# Shaping a nanobody against an RNA 2',3'-cyclic phosphodiesterase

The starting nanobody sits across two neighboring stretches of an RNA 2',3'-cyclic phosphodiesterase from a Lachnospiraceae bacterium. CDR1 and CDR2 meet the end of a helix and the loop after it, while CDR3 runs along the target's C-terminal strand. All structures and outcomes here come from a computational model and remain unverified by experiment.

Target sequence: MRLFIAIELIDRVKDELSMIQKRIKLQGMKGNFTVRENMHLTLAFIGEYSDPEQVSDVLNDVVYDPMKIALDGFGCFKDLYWIGIKEDKGLIENVKRIRKALSDNDIPFDRKKFVPHITLVRNMEYDKNLPSDCPFPAAMDVEYISLMRSDRGKSGMIYTPIAEYVI

Starting nanobody: QVQLVESGGGLVQAGGSLRLSCAASGFTGPLNQARWYRQAPGKEREWVAAISLSSGKTYYADSVKGRFTISRDNAKNTVYLQMNSLKPEDTAVYYCNVIARLTILRQEQYWGQGTQVTVSA

Predicted structure:
Amino acid sequence: MRLFIAIELIDRVKDELSMIQKRIKLQGMKGNFTVRENMHLTLAFIGEYSDPEQVSDVLNDVVYDPMKIALDGFGCFKDLYWIGIKEDKGLIENVKRIRKALSDNDIPFDRKKFVPHITLVRNMEYDKNLPSDCPFPAAMDVEYISLMRSDRGKSGMIYTPIAEYVI
Amino acid sequence: QVQLVESGGGLVQAGGSLRLSCAASGFTGPLNQARWYRQAPGKEREWVAAISLSSGKTYYADSVKGRFTISRDNAKNTVYLQMNSLKPEDTAVYYCNVIARLTILRQEQYWGQGTQVTVSA
Repeated sequence: MRLFIAIELIDRVKDELSMIQKRIKLQGMKGNFTVRENMHLTLAFIGEYSDPEQVSDVLNDVVYDPMKIALDGFGCFKDLYWIGIKEDKGLIENVKRIRKALSDNDIPFDRKKFVPHITLVRNMEYDKNLPSDCPFPAAMDVEYISLMRSDRGKSGMIYTPIAEYVI
Repeated sequence: QVQLVESGGGLVQAGGSLRLSCAASGFTGPLNQARWYRQAPGKEREWVAAISLSSGKTYYADSVKGRFTISRDNAKNTVYLQMNSLKPEDTAVYYCNVIARLTILRQEQYWGQGTQVTVSA
């Protein structure tokens, strides 16, 4: 089972992200645009793992600080266009706590530096500079985080929450 | 119905001790964590301590480490906060908070009504 830990986004945030996608399409950006249902903020990527119940039990023990998600800025990783998140102490601390809990229980995960972002386009191609305009900030208070499974469907990836953890 | 009842608050001189209790009843699913929060007048509610109800592992805010101890009695469904070396800045309403798993997917959290702790100079 392919697993990751994420914050699911409220409609108001997804609305703003969809408007950003529309604007960058009009500016000539091409690629695989993230469908609205798949928009999320990844906290930790586990990948293929055989025991999702162990992961769930580990996450039950983590103490989560309050977090706020506010859209801020944009960037890319090679051909992946993303919207940034305003620095939030709770978010950074919770990712550290999640990573420590996974490590202490010998659950493998991606150990790259945490750069909070919401991916909007994969395999991007464009004929101009990336959009310089930041969206007017949309924000949300986080009520829970989710353990997610990732499956390949006919029309793209399907992300399904399998357990929620209240903040 | 689910209830959390805090007790043990009161007035104490600086340097003194209090023990808070949180008795939980009416839960039908597994209890995952118990936590203590506090809120001073005009300030936001802040986390103080937590305990895993399965593993017994404990966690503390930096401001209370070494002075406060969270513990549990699973047979009584009760969580305690032993507060030692109390300071005037510990003055607040203390809230018990419990996290329970309702279904495989969903958790809920529950709050007590609070108990006042006042630390005089």

Numbering is sequential along each chain, with no antibody scheme. Substituted residues always belong to the binder, and the residues they contact to the target. Each candidate is built from and compared with the incumbent, the best design so far.

## CDR2 and the strand-facing side of CDR3

What does S52N/I99V/L105A do? Ser52 hydrogen-bonds to target Asp61, Ile99 rests on Val166, and Leu105 lies along Pro161 to Glu164. Predicted affinity increases, and all three substitutions are carried forward. Asn52 adds a bond to the Asp61 backbone, Val99 still meets Val166, and Ala105 gives up packing but keeps its backbone bond with Glu164. Leucine's bulk seems dispensable, though no substitution can be credited alone.

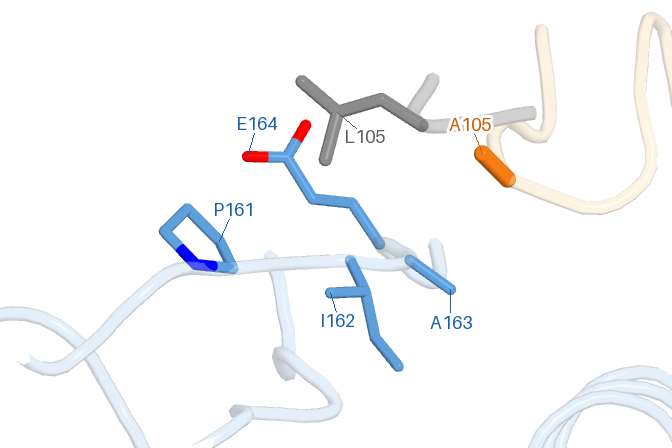
L105A beside target Pro161 to Glu164, with the old side chain gray, the new one orange and the target blue. Only one of the repeated predictions is pictured each time, with dashes for its possible hydrogen bonds; the discussion ignores those that don't recur across predictions.

How does N52R fare, given that Asn52 bonds to both the backbone and side chain of Asp61? It is predicted to destabilize the complex greatly. Arginine reaches the backbone of target Asn60 and Asp61 but forms no salt bridge, and binder Gln107 loses its bond to the Asn60 backbone. The side chain is probably too long for this spot.

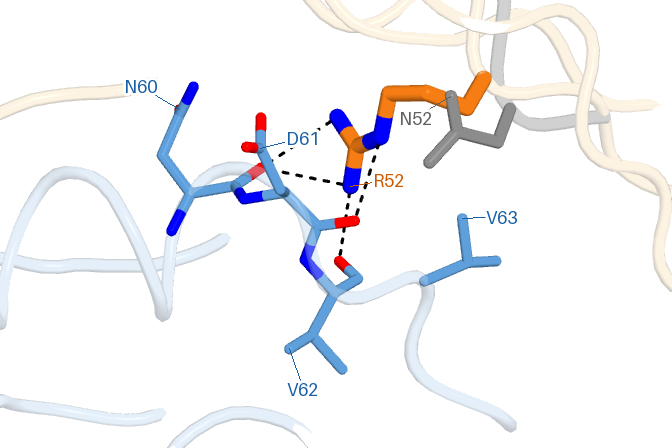
N52R beside target Asn60 to Val63.

What if Gln109, which leans on Val166, takes the substitution Q109W? This is computed to be highly unfavorable, and the binder has no reliable placement. The large indole may not fit beside the end of the strand.

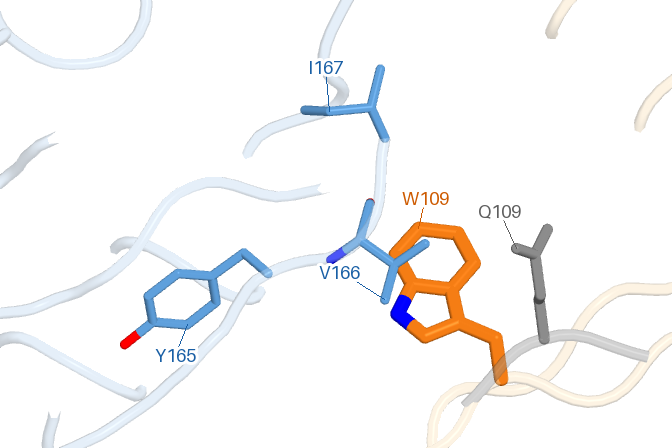
Q109W beside target Tyr165, Val166 and Ile167.

## Around the target's Asn60 and Val63

What follows from A50Y/Y59E/Q107K? Ala50 grazes Val63, Tyr59 lies against Val63 and Arg97, and Gln107 bonds to Asn60 and the Val166 backbone. Predicted affinity decreases sharply, leaving the binding mode uncertain. Lysine cannot accept hydrogen bonds as glutamine does, which may be part of the cost.

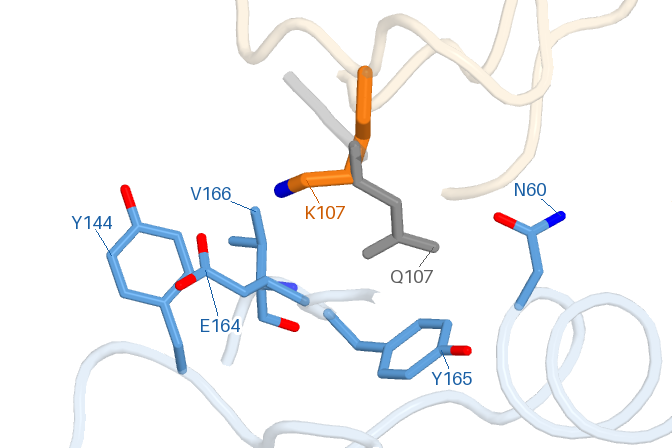
Q107K, overlaid on the incumbent's pose, near target Asn60 and Glu164 to Val166.

And A50D/N52S/Y59H, which alters the two residues beside Val63 and the asparagine bonded to Asp61? The set is computed to be very unfavorable, with no dependable pose. A carboxylate beside hydrophobic Val63 is one possible cause.

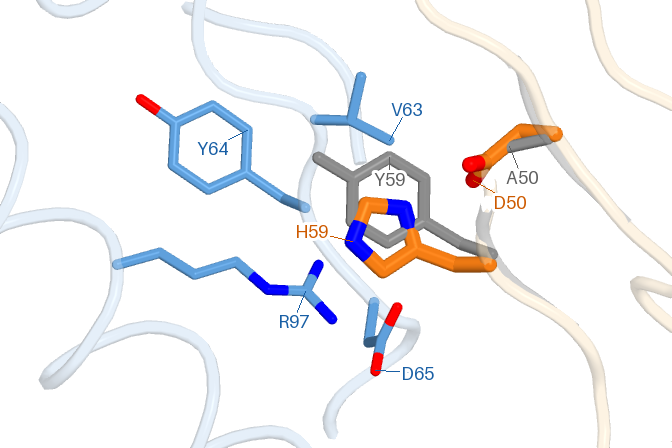
Y59H and A50D, overlaid on the incumbent's pose, near target Val63, Asp65 and Arg97.

Where does N52D/Y59W/I104H/Q109M lead? Besides the partners of Asp61, Val63 and Val166, it replaces Ile104, which touches Glu53 and bonds through its backbone to Ser56. It is predicted to destabilize the complex severely. The model cannot settle on a placement, so contacts offer no explanation.

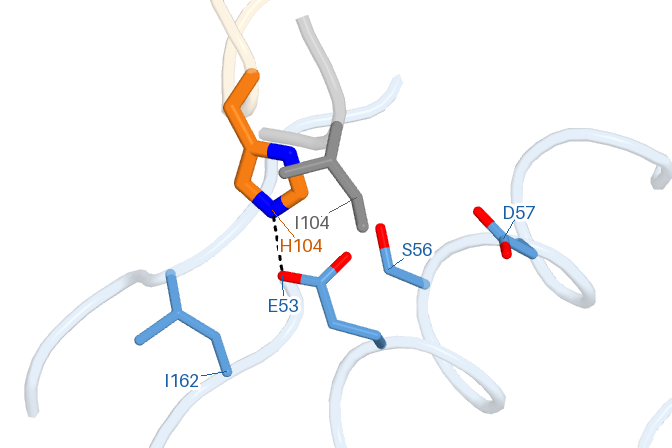
I104H near target Glu53, Ser56 and Asp57.

What happens with N32G/Y59D/R101E? Asn32 bonds to Asn60, Tyr59 covers Val63, and Arg101 bonds to Ser56 and forms a salt bridge with Asp57. Predicted affinity decreases steeply, and no trustworthy pose emerges. Glu101 would face a like charge in Asp57, a plausible contributor.

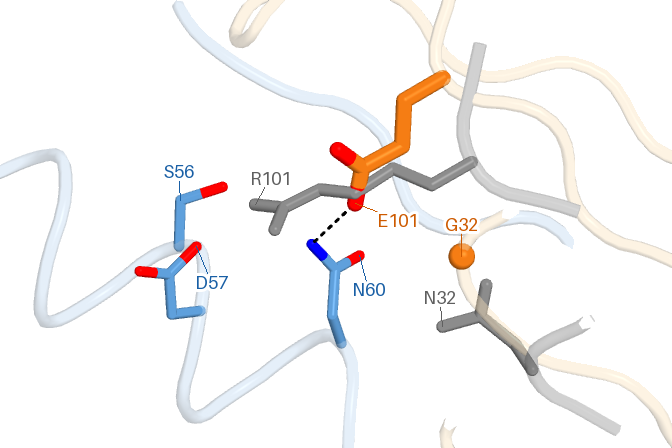
R101E and N32G near target Ser56, Asp57 and Asn60.

How about A50L/R101S/I104W/Q107T? The old residues touch Val63, Asp57, Glu53 and Asn60, respectively. The result is computed to be strongly unfavorable, and the binder's position is unresolved. Serine cannot make the salt bridge, and threonine may be too short to link helix and strand.

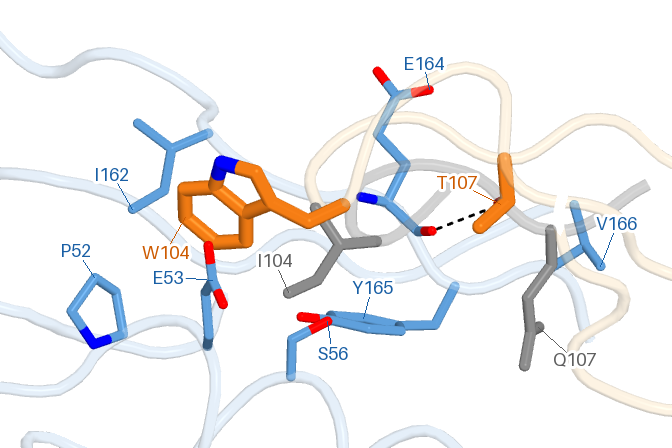
I104W and Q107T near target Glu53, Ser56 and Glu164 to Val166.

What comes of N32L/N52R/T58A/I104L? The asparagines bond to Asn60 and Asp61, Thr58 has no lasting contact, and Ile104 touches Glu53. Predicted affinity decreases greatly, without a credible pose. Arg52 is already costly alone, and a leucine side chain at 32 cannot hydrogen-bond.

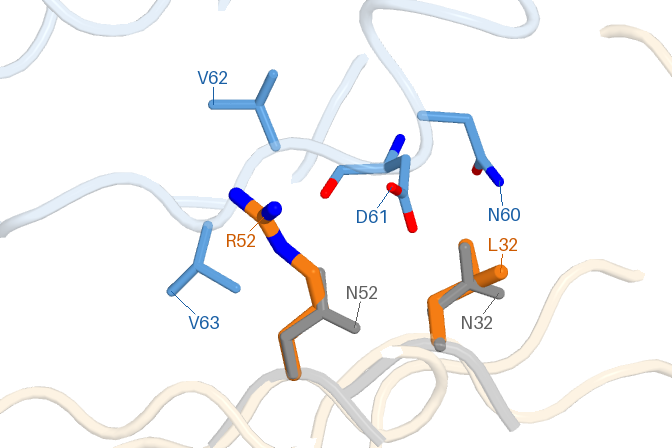
N52R and N32L, overlaid on the incumbent's pose, near target Asn60 to Val63.

## The CDR1 and CDR3 surfaces

What is the effect of Q33F/R35L/S54K/R106Y? Gln33 rests on Val63, Arg35 bonds to the Ile167 backbone, and Ser54 and Arg106 brush Asp61 and Glu164. The set is predicted to destabilize the complex heavily, and its geometry is uncertain. Losing arginine's hold on the target's last residue may contribute.

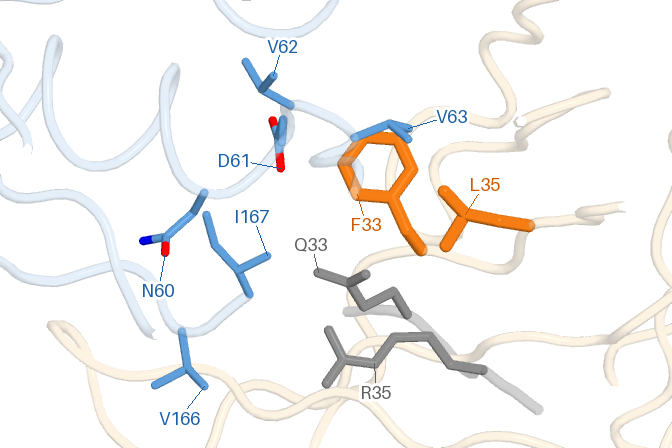
Q33F and R35L near target Asn60 to Val63, Val166 and Ile167.

What about G29N/Q33N/K57A/T103S, where only Gln33 has a steady contact, with Val63? It is computed to be favorable and becomes the incumbent. Asn33 stays on Val63 and the other three remain out of steady contact. Elsewhere, binder Arg101 gains a bond to Asn60 and Ile104 settles against Ser56, while Asn32 and Asn52 each lose a bond. These shifts do not clearly explain the gain.

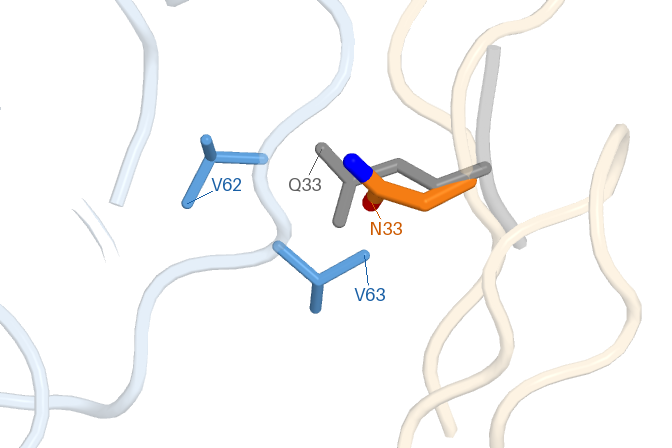
Q33N beside target Val62 and Val63.

How does A105V compare? Ala105 touches Ala163 and pairs backbones with Glu164. Predicted affinity decreases. Valine keeps both contacts and adds Ile162, but binder Ile104 stops packing against Ser56. The extra bulk may nudge the loop away from the helix.

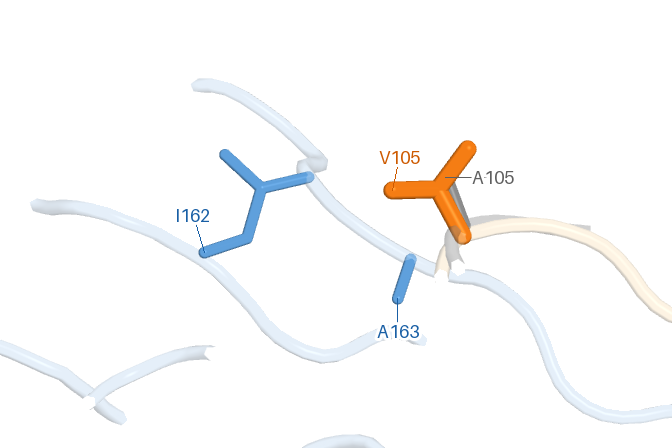
A105V beside target Ile162 and Ala163.

What does A50V/Y59Q/Q107Y bring? Ala50 and Tyr59 touch Val63, while Gln107 links Asn60 to Glu164, Tyr165 and Val166. It is computed to be very unfavorable, with no reliable docking geometry. A rigid ring probably cannot reproduce glutamine's bonds, though its effect is not isolated.

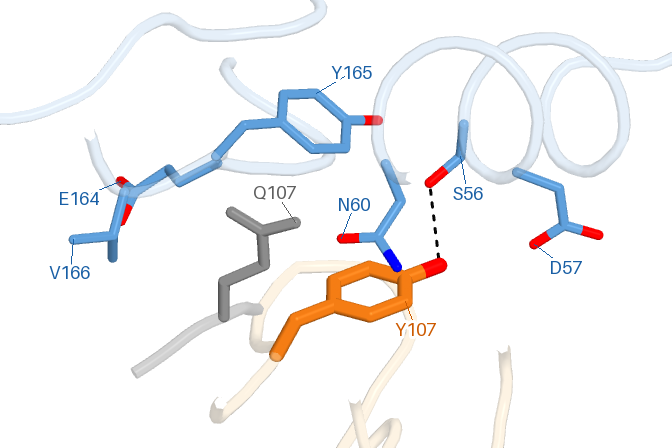
Q107Y near target Asn60 and Glu164 to Val166.

And S54N/Y59N/Q107R, which replaces a light touch on Asp61, the ring against Val63 and Arg97, and that same bridging glutamine? It is predicted to destabilize the complex markedly. Asn54 only grazes the helix, and Asn59 trades the packing for a bond to Asp65. Arg107 still bonds to Asn60 and the Glu164 backbone but loses Val166. Reduced contact with both valines may account for the drop.

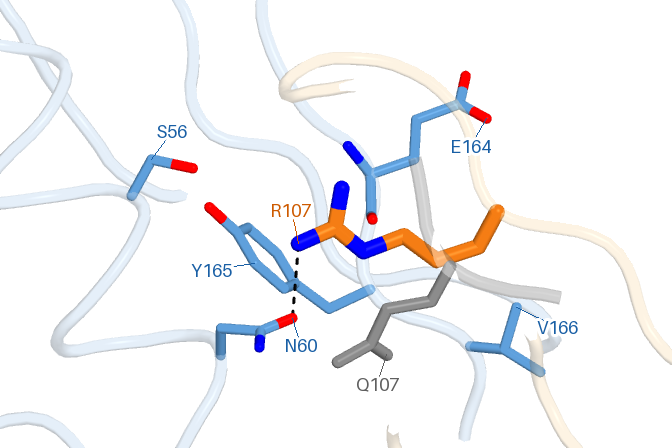
Q107R near target Asn60 and Glu164 to Val166.

How does R35F/I104R/Q107Y/E108I turn out? Arg35 bonds to Ile167, Ile104 lies on Glu53 and Ser56, Gln107 spans helix and strand, and Glu108 skims Val166. Predicted affinity decreases sharply, and the pose is indeterminate. Replacing two hydrogen-bonding side chains with rings is a possible reason.

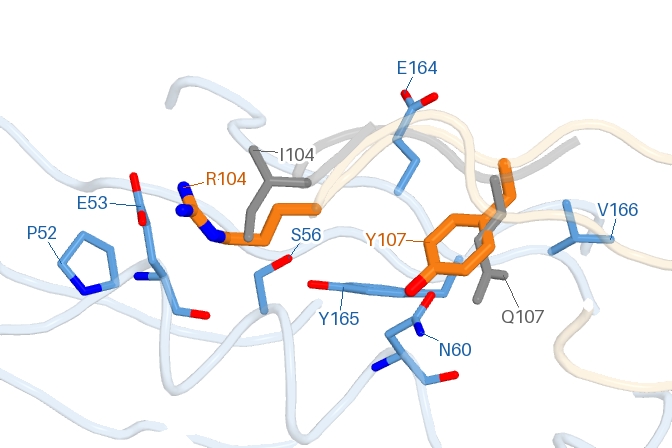
Q107Y and I104R, overlaid on the incumbent's pose, near target Glu53, Ser56, Asn60 and Val166.

## The target's acidic helix and adjoining loop

What does N52D do alone? Asn52 now bonds to the Asp61 backbone and touches Val63. The substitution is computed to be unfavorable. Aspartate keeps the Val63 contact but loses the bond, probably because it lacks the amide's donor group and brings negative charge near Asp61.

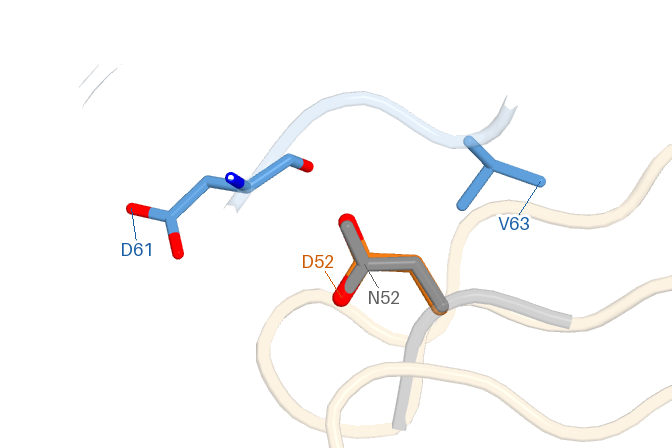
N52D beside target Asp61 and Val63.

What about R101H? Arg101 bonds to Ser56 and Asn60 and pairs with the charge of Asp57. Predicted affinity decreases greatly, and no convincing pose remains. Histidine is shorter and mostly neutral, so it probably cannot sustain that network.

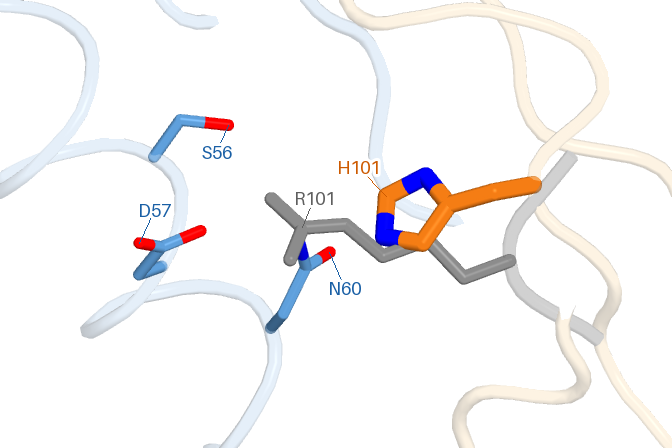
R101H near target Ser56, Asp57 and Asn60.

What happens when Y59S replaces the ring lying against Val63 and Arg97? It is predicted to stabilize the complex and is kept. Ser59 still touches Val63 and now hydrogen-bonds to Asp65 and Arg97. Binder Asn52 gains a bond to the Asn60 backbone, although Arg101 loses its bond to Asn60. A small hydroxyl side chain seems to suit these charged neighbors better than a ring.

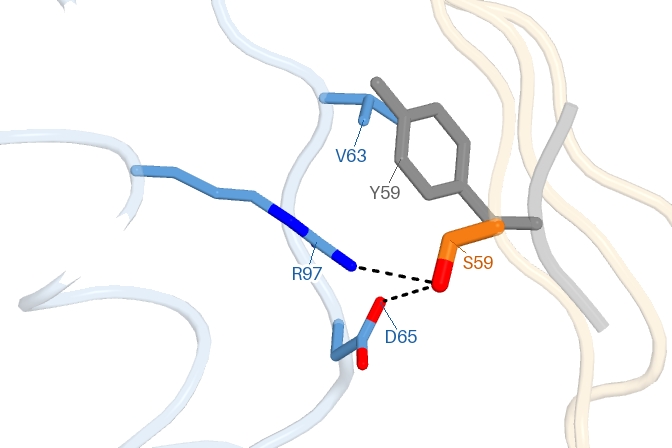
Y59S beside target Val63, Asp65 and Arg97.

## What the target wants

The best design overall carries G29N/Q33N/S52N/K57A/Y59S/I99V/T103S/L105A. Its predicted affinity is far above that of the start, and its interface is modelled with confidence.

Final nanobody: QVQLVESGGGLVQAGGSLRLSCAASGFTNPLNNARWYRQAPGKEREWVAAINLSSGATSYADSVKGRFTISRDNAKNTVYLQMNSLKPEDTAVYYCNVVARLSIARQEQYWGQGTQVTVSA

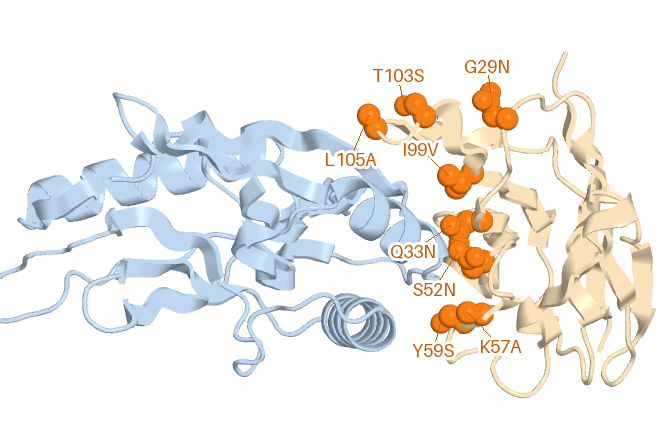
The final complex, with the target pale blue, the binder pale orange and side chains that differ from the start as orange spheres.

Along the helix and loop, the predictions favor a long, positive side chain at binder position 101 for target Asp57, a compact neutral amide at 52 for the backbone around Asp61, and serine at 59 for Asp65 and Arg97. Along the strand, they favor alanine over valine at 105, which pairs with Glu164 through its backbone, and modest side chains such as Val99 and Gln109 against Val166.

Binder Gln107, Asn32 and Arg35 also supply hydrogen bonds that appear worth keeping, though they are only replaced in combination with other residues. The predictions argue against either charge at 52, histidine at 101 and tryptophan at 109. On this surface, well-placed polar groups seem to count for more than added bulk.